Designing an antibody Fv against a Sphingomonas peptidase inhibitor I78 family protein

How can a binder suit a surface where acidic, basic and nonpolar side chains lie close together? Covering a polar group costs it contact with water, and a charge that attracts one neighbour may repel the next. This site on a peptidase inhibitor I78 family protein from Sphingomonas poses that problem, mostly across strands and loops.

Target: MTTVATYGLTAAAMIAALAGCATTPPPREPAGPCRVDEAVRMRYVGTRFRLPMRDEMRYATDSRIARVIRPGDITTQDFREDRLNILVDDARRVEGLRCG

Starting Fv: VH: QVQLQESGPGLVQPSQSLSITCTVSGFSLDDNDIHWVRQSPGKGLEWLGVIKLNGNTDYNAAFISRLSISKDNSKSQVFFKMNSLQTNDTAIYFCVRRGYFTPSSVYWGQGTLVTVSA VL: DVLMTQTPLSLPVSLGDQASISCRSSQTLLDDDGDNRLEWYLQKPGQSPKLLIYKASNRLSGVPDRFSGSGSGTDFTLKISRVEAADLGVYYCFQTLGSPKTFGGGTKLEIK

Folding the sequences together gives this model.
Amino acid sequence: MTTVATYGLTAAAMIAALAGCATTPPPREPAGPCRVDEAVRMRYVGTRFRLPMRDEMRYATDSRIARVIRPGDITTQDFREDRLNILVDDARRVEGLRCG
Amino acid sequence: QVQLQESGPGLVQPSQSLSITCTVSGFSLDDNDIHWVRQSPGKGLEWLGVIKLNGNTDYNAAFISRLSISKDNSKSQVFFKMNSLQTNDTAIYFCVRRGYFTPSSVYWGQGTLVTVSA
Amino acid sequence: DVLMTQTPLSLPVSLGDQASISCRSSQTLLDDDGDNRLEWYLQKPGQSPKLLIYKASNRLSGVPDRFSGSGSGTDFTLKISRVEAADLGVYYCFQTLGSPKTFGGGTKLEIK
Repeated sequence: MTTVATYGLTAAAMIAALAGCATTPPPREPAGPCRVDEAVRMRYVGTRFRLPMRDEMRYATDSRIARVIRPGDITTQDFREDRLNILVDDARRVEGLRCG
Repeated sequence: QVQLQESGPGLVQPSQSLSITCTVSGFSLDDNDIHWVRQSPGKGLEWLGVIKLNGNTDYNAAFISRLSISKDNSKSQVFFKMNSLQTNDTAIYFCVRRGYFTPSSVYWGQGTLVTVSA
Repeated sequence: DVLMTQTPLSLPVSLGDQASISCRSSQTLLDDDGDNRLEWYLQKPGQSPKLLIYKASNRLSGVPDRFSGSGSGTDFTLKISRVEAADLGVYYCFQTLGSPKTFGGGTKLEIK
């Protein structure tokens, strides 16, 4: 494999892309404060919840942590400005998003 | 002090409609689901449906053709309407809070007796 | 619909006895989060049902530790280690996983 060329990294880019994919640092971790805007609500509310969506919504709301809550669940009574609460009905549809 | 109070007609004639109002206090309908359950000697406890915090409803399929649940959050009221009553609809009707954020999130109203008789 | 079968229908006891009530569902009540969506209620005469146990085995705050729930999937049990007069009434299991949500037929705990 040749060194990096000034015009691009065609052959080096393939090896660098594999190394970059294998070693690419993760996106910057969300730290809060949690924000739920209209675009996020329109994207997720009313959809069927799937476990990978917890992290998707955490990143979309800049939340350090996220939890899923069903009706009648017993949860902690604290408030955390860096936490997203994902309210999921008994049919596993997203019914609401709340920071706290 | 969480309270749910059902107010209904008591007596209904066959083929008529039933309307019950559940008035709540001590919590917000914006953060709580309200379920409806009835209790009769012949069928025990039956779940009828729910109006969720966002206003969406889910009905027991056996009742969906004649049941409507709605609410007015600003009045802290939930409205239950069931059409085409028959004598086997005689029961105690309850509204039930199921919330998301409280340690004792399930609370039943006292119930209201509805008798369907000619 | 998820059929909920309770046994026995009537359970006569003496005060201080152990009581055991069975609830069987026609479908698993284990949800995608690994929780069993089953609740136990007690209804005393002239009162509304009151929640005792949620998620099959968790006692609600204020419920005495002589009440215990167990089981998973389709088979669930409520045990009362030493029955007191305040425990008499009708016990119901209730599932919230399926639609419609359904109750068991009830078990009347009464003095023999």

All structures and outcomes here are computed predictions, and none has been confirmed by experiment. H: and L: mark the binder's heavy and light chains, and residues without a prefix belong to the target. Numbering is sequential along each chain. Each round edits the parent, the best design so far.

1. With H:S104D swapped in, is the binder predicted to hold the target any differently? Result: Not really, so the parent stays. This CDR-H3 serine only grazes target I74, and aspartate finds no steady partner. H:R98 gains contact with P71, to no evident benefit.

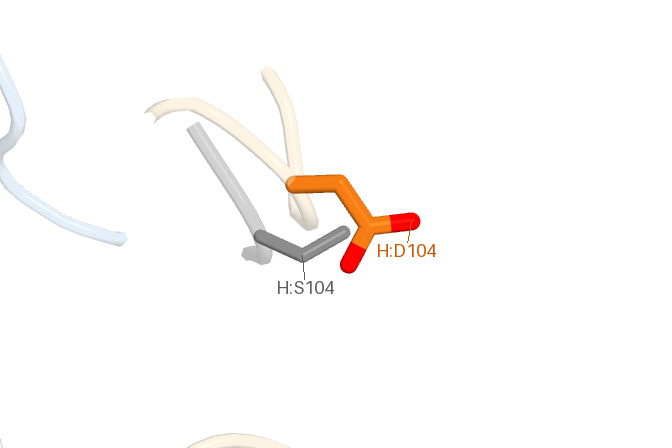
H:S104D has no target residue near enough to draw; close-ups show old side chains in gray, new ones in orange and target residues in blue. Each close-up shows one of several predicted models, with close polar atoms joined by dashes; a bond that most other predictions lack is treated as absent in the text.

2. How does H:N56S/H:T102D change predicted affinity? Result: It probably leaves it unchanged, and neither edit is kept. Position H:56 in CDR-H2 has no steady contact either way. In CDR-H3, aspartate replaces threonine's light contacts with a hydrogen bond to target Q77. The H:F101 backbone also bonds to T75, but lost packing on Q77 and R92 may offset these gains.

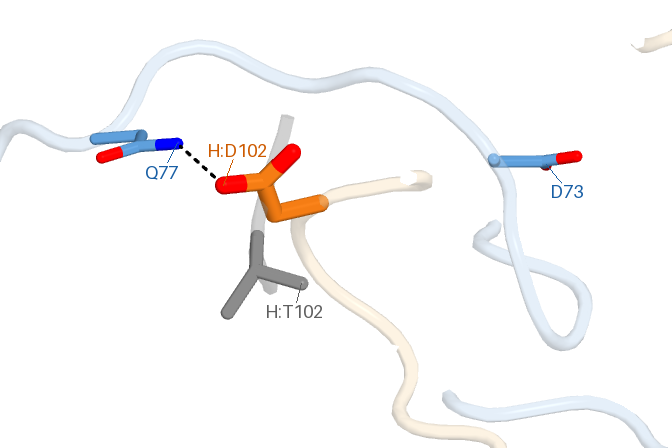
H:T102D is shown with target D73 and Q77.

3. Which direction does modelled binding move with L:S99L? Result: Upward, and this becomes the parent. The CDR-L3 serine has no steady contact, whereas the longer leucine just reaches target loop residues D90 and A91. Elsewhere, H:D58 pairs with R93 and H:R98 bonds to the P71 backbone, while L:D32 loses R92. The gain belongs to this single edit, though it may act partly through those shifts.

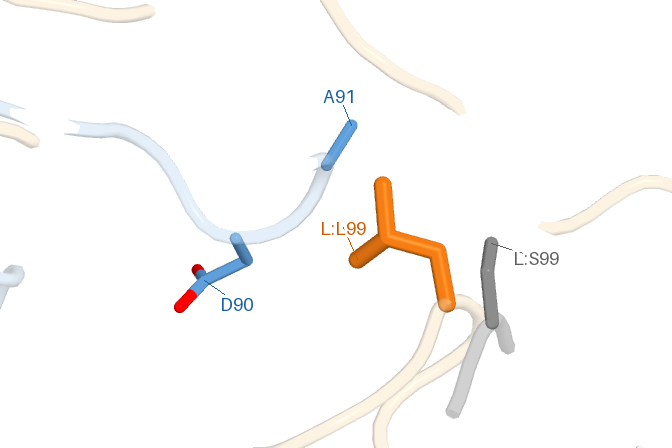
L:S99L is shown with target D90 and A91.

4. After H:R98G/H:G99T/H:P103F, is the binder expected to attach better? Result: No, less well, so the parent stands. Removing the CDR-H3 arginine gives up its contacts with target P71 and G72. Threonine at H:99 loses glycine's backbone hydrogen bond to G72, and H:S105 lets go of G72 too. Phenylalanine meets Q77 as proline does, so the loosened grip on the P71–G72 loop is the likelier cause.

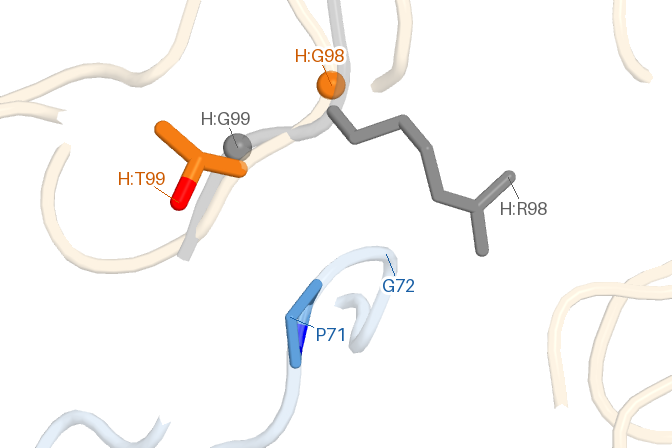
H:R98G/H:G99T is shown with target P71 and G72.

5. What would you expect H:G99K/L:L99V to do to binding strength? Result: It is predicted to weaken it greatly, and both edits are dropped. In the parent, H:G99 bonds backbone to backbone with target G72, and L:L99 brushes D90 and A91. The variant cannot be placed reliably, so its contacts are unknown. One plausible reading is that so close a backbone approach leaves no room for lysine.

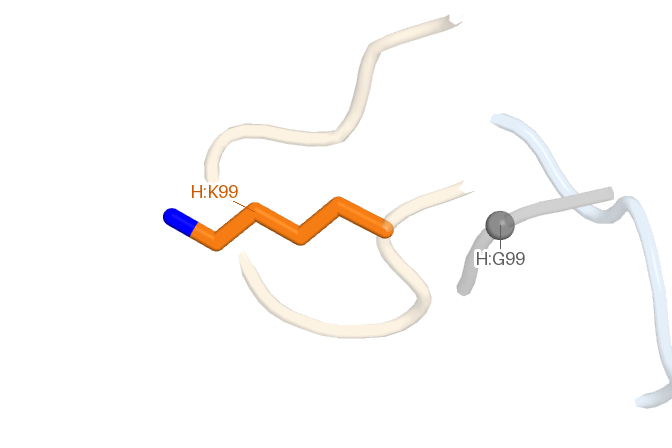
H:G99K is shown with no target residue close enough to draw.

6. Should H:T102G/L:D33E be considered a downgrade from the parent? Result: No, it is a predicted upgrade, and both edits carry forward. Glycine replaces threonine's glancing contacts with backbone hydrogen bonding to target T75, perhaps because it lets the chains approach closely. In CDR-L1, the longer glutamate trades a salt bridge with R70 for one with helix residue R54 and rests against V68. Either edit could supply the gain.

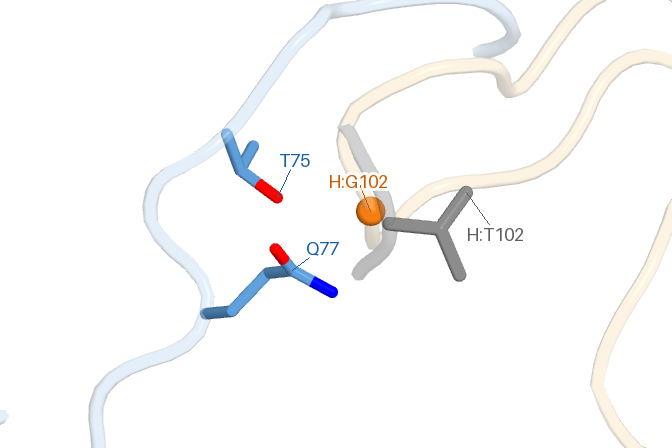
H:T102G is shown with target T75 and Q77.

7. If we swap in H:D33H/L:L60F, does the modelled hold on the target change? Result: Yes, it improves, giving a new parent. The CDR-H1 aspartate sits near target D90 and E95, acid against acid. Histidine removes that likely repulsion, hydrogen bonds to E95 and nestles against P71 and D89. In CDR-L2, phenylalanine covers I74 as leucine does. Histidine offers the clearer explanation, but its effect is not isolated.

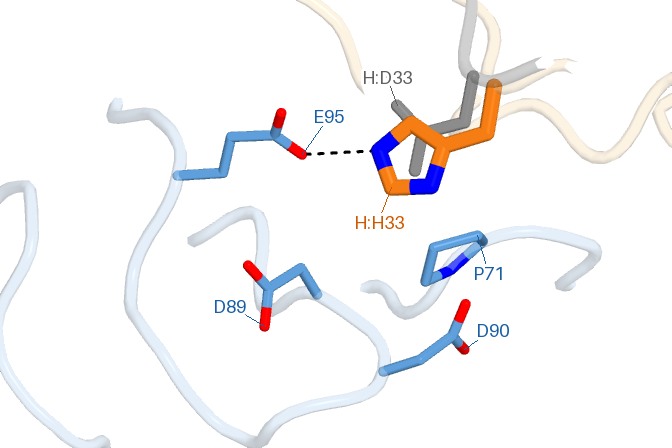
H:D33H is shown with target P71, D89, D90 and E95.

8. How does H:F101W/L:L97W change computed affinity? Result: Probably not at all, and the parent is retained. Tryptophan at H:101 keeps phenylalanine's contacts with target strand residues I69, N85 and L87, and adds target R98. In CDR-L3, tryptophan leans on R92, which leucine only skims. The larger rings appear to fit without adding any net benefit.

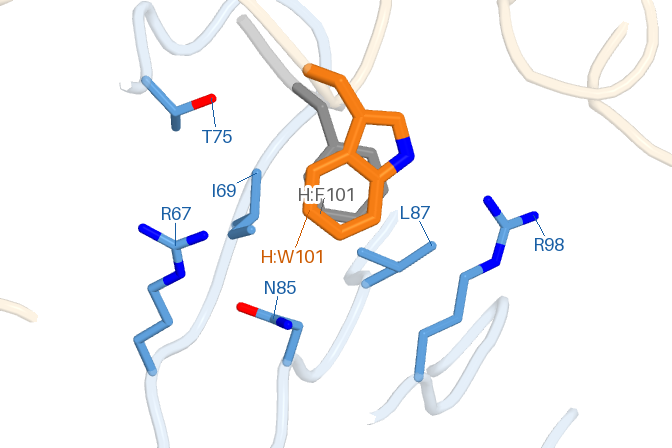
H:F101W is shown with target residues including I69, N85, L87 and R98.

9. Which way does predicted binding move with H:R98G/L:L99Y? Result: Downward, so neither edit stays. Tyrosine preserves leucine's contacts with target D90 and A91, but glycine again abandons P71 and G72. H:S105 and H:V106 also lose contacts with that loop. As in round 4, the arginine seems to help seat CDR-H3, and a salt bridge gained between L:K55 and D73 does not compensate.

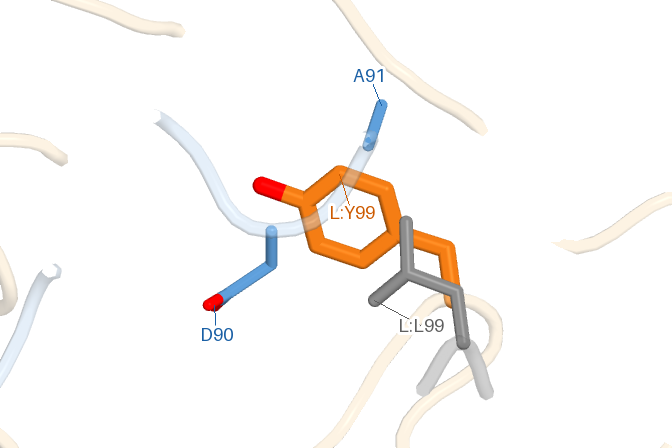
L:L99Y is shown with target D90 and A91.

10. After H:L53F/L:Y54L, is the binder predicted to attach better than before? Result: No, it attaches less well, and the parent remains. In CDR-H2, phenylalanine keeps leucine's packing and backbone bond with target E95 and also reaches L87. Leucine at framework position L:54 still touches I74. The contacts do not readily explain the decline, although leucine may cover I74 less well than a flat ring.

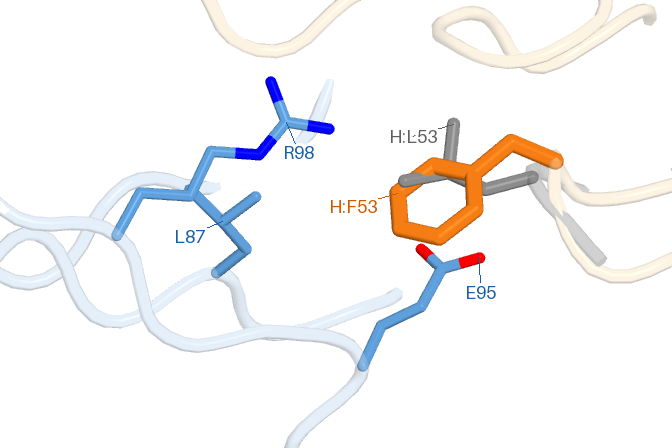
H:L53F is shown with target L87, E95 and R98.

11. What, if anything, should H:L53A/L:D32E do to modelled binding strength? Result: It probably weakens it, so the pair is set aside. Alanine keeps the backbone bond to target E95 but loses leucine's side-chain contact there. Glutamate in CDR-L1 bridges both R70 and R92, where aspartate reaches only R92. The lost packing seems the likelier cost.

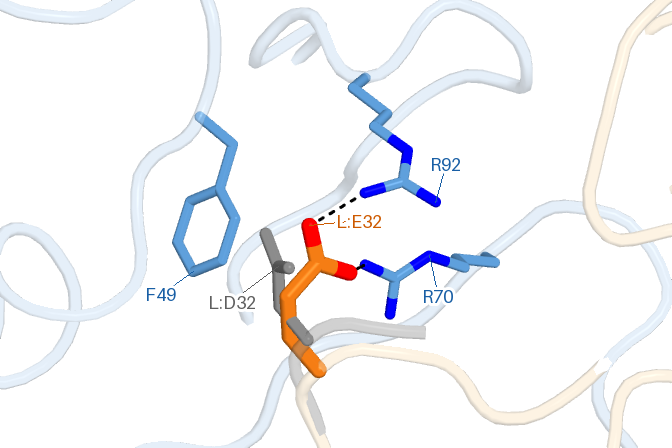
L:D32E is shown with target F49, R70 and R92.

12. Does L:F60Y/L:L99H count as a downgrade from the parent? Result: Yes, it is a predicted downgrade and is discarded. Tyrosine lies against target I74 as phenylalanine does, but histidine loses leucine's contact with D90 and A91. That loss fits the lesson of round 3, though a cost from tyrosine's added hydroxyl cannot be excluded.

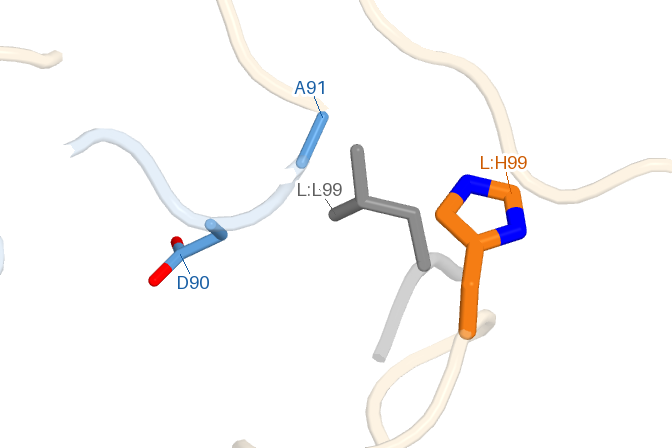
L:L99H is shown with target D90 and A91.

13. With L:Y54F/L:L97V swapped in, is the binder expected to hold on any differently? Result: No, about as before, so the parent continues. Phenylalanine retains the contact with target I74, suggesting that the tyrosine hydroxyl is dispensable. At L:97, leucine grazes D90 and R92 and valine grazes only R92, so little appears to be at stake.

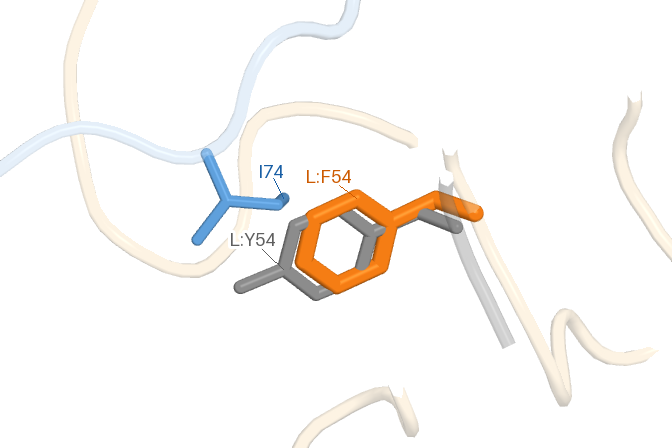
L:Y54F is shown with target I74.

14. How does H:L53R/L:L99N change predicted affinity? Result: It probably lowers it sharply, and neither edit is kept. The parent's leucines rest against target E95 and the D90–A91 loop, respectively. The variant has no dependable pose from which to read contacts. Polar replacements may serve these spots poorly, even when arginine's charge looks like a match for E95.

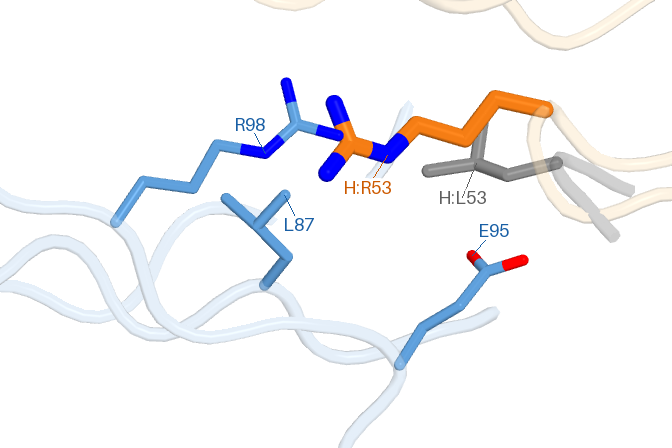
H:L53R is laid onto the parent's pose, with target L87, E95 and R98.

15. In which direction does computed binding move with H:Y100K/H:F101L/L:Y54Q? Result: Steeply downward, leaving the parent in place. Lysine forms a salt bridge with target E95 but surrenders tyrosine's packing across I69, R70, P71, L87 and V88. Leucine only skims the patch that H:F101 covers. Glutamine keeps I74 and bonds to the G72 backbone. Stripping both CDR-H3 rings from a largely nonpolar surface probably outweighs the new polar contacts.

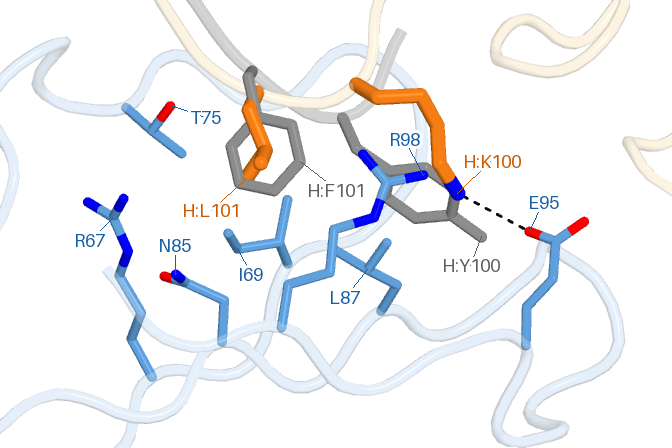
H:Y100K/H:F101L is shown with target residues including I69, N85, L87 and E95.

16. After H:D31E/H:Y100V/L:L99V, does the modelled binder attach better? Result: No, far less well, and all three edits are dropped. Glutamate in CDR-H1 preserves the salt bridge with target R98. Valine at H:100 retains only L87 from tyrosine's broad footprint and loses the hydrogen bonds to D89 and E95, while valine at L:99 loses A91. The shorter side chains probably leave the interface underfilled.

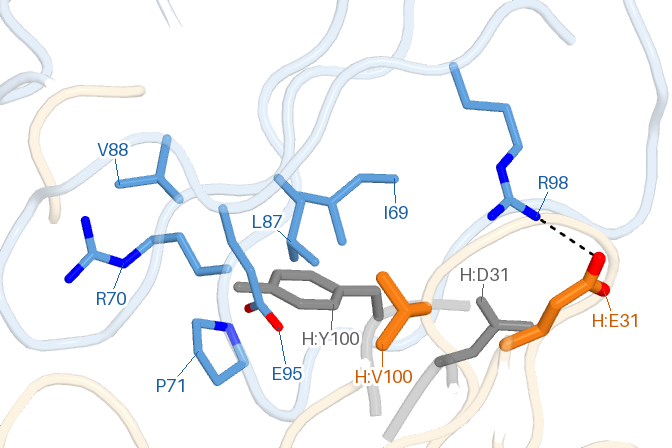
H:D31E/H:Y100V is shown with target residues including I69, P71, L87, E95 and R98.

17. What would you expect L:G98E to do to binding strength? Result: Probably nothing, by the prediction, so glycine stays. This CDR-L3 position goes from no steady contact to a salt bridge with target R92. That arginine already pairs with L:D32 in the parent, and another acid may barely repay the cost of shedding water.

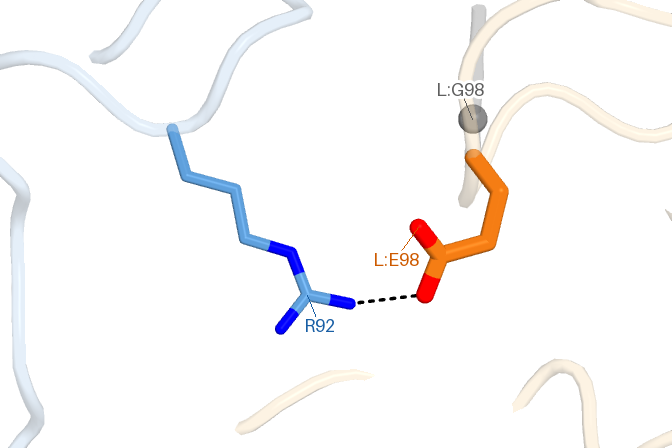
L:G98E is shown with target R92.

18. Should H:Y100F/L:D32E/L:K101L be considered a downgrade? Result: No, it is a predicted upgrade, and all three edits are kept. Phenylalanine gives up tyrosine's hydrogen bonds and V88 contact but still covers target I69, R70, P71 and L87, suggesting that the ring matters most. Glutamate bridges R70 and R92 and meets F49. In CDR-L3, leucine stays against D90 without lysine's salt bridge. No edit can take sole credit, and L:D32E also appears in the losing pair of round 11.

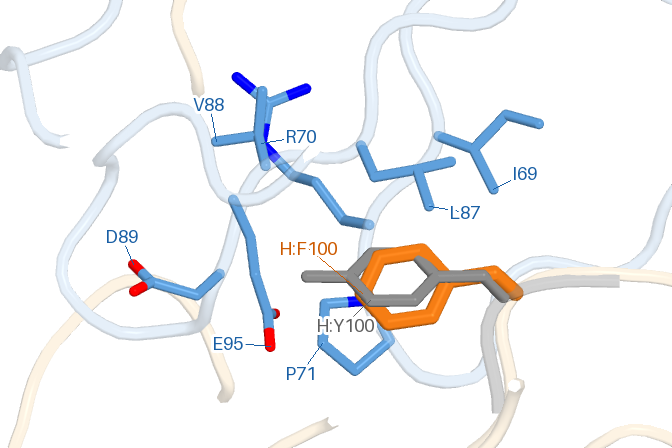
H:Y100F is shown with target residues including I69, R70, P71 and L87.

The best design comes from round 18 and is predicted to bind far better than the start. It carries H:D33H/H:Y100F/H:T102G and L:D32E/L:D33E/L:L60F/L:S99L/L:K101L.

Final Fv: VH: QVQLQESGPGLVQPSQSLSITCTVSGFSLDDNHIHWVRQSPGKGLEWLGVIKLNGNTDYNAAFISRLSISKDNSKSQVFFKMNSLQTNDTAIYFCVRRGFFGPSSVYWGQGTLVTVSA VL: DVLMTQTPLSLPVSLGDQASISCRSSQTLLDEEGDNRLEWYLQKPGQSPKLLIYKASNRFSGVPDRFSGSGSGTDFTLKISRVEAADLGVYYCFQTLGLPLTFGGGTKLEIK

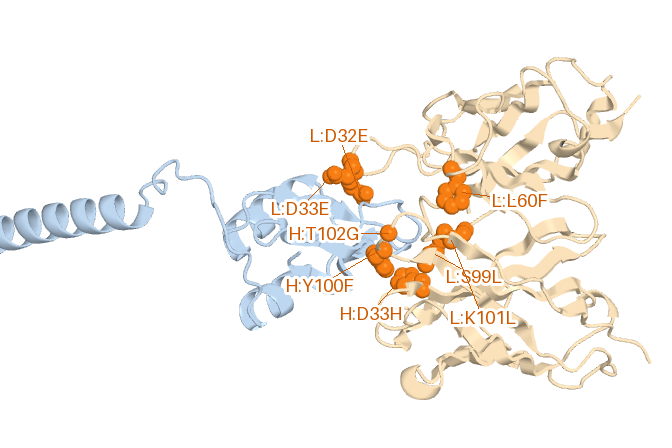
The final complex shows the target in pale blue, the binder in pale orange and side chains that differ from the start as orange spheres.

What does this target want from a binder? The predictions favor aromatic rings at H:100 and H:101 over target I69 and L87. Along the loop from P71 to T75, they favor arginine at H:98 and glycines at H:99 and H:102 that allow backbone hydrogen bonds, with rings at L:54 and L:60 against I74.

Around that core, they favor leucine at L:99 beside D90 and A91, and leucine at H:53 and histidine at H:33 beside E95. Acids at H:31 and L:31 through L:33 meet target R98, R70, R92 and R54. Most of these preferences are inferred from combined edits.

The predictions argue against removing the central rings or H:R98, enlarging H:G99, replacing the leucines at H:53 and L:99, or leaving an acid at H:33. An extra salt bridge or a larger ring is not by itself enough to improve predicted binding.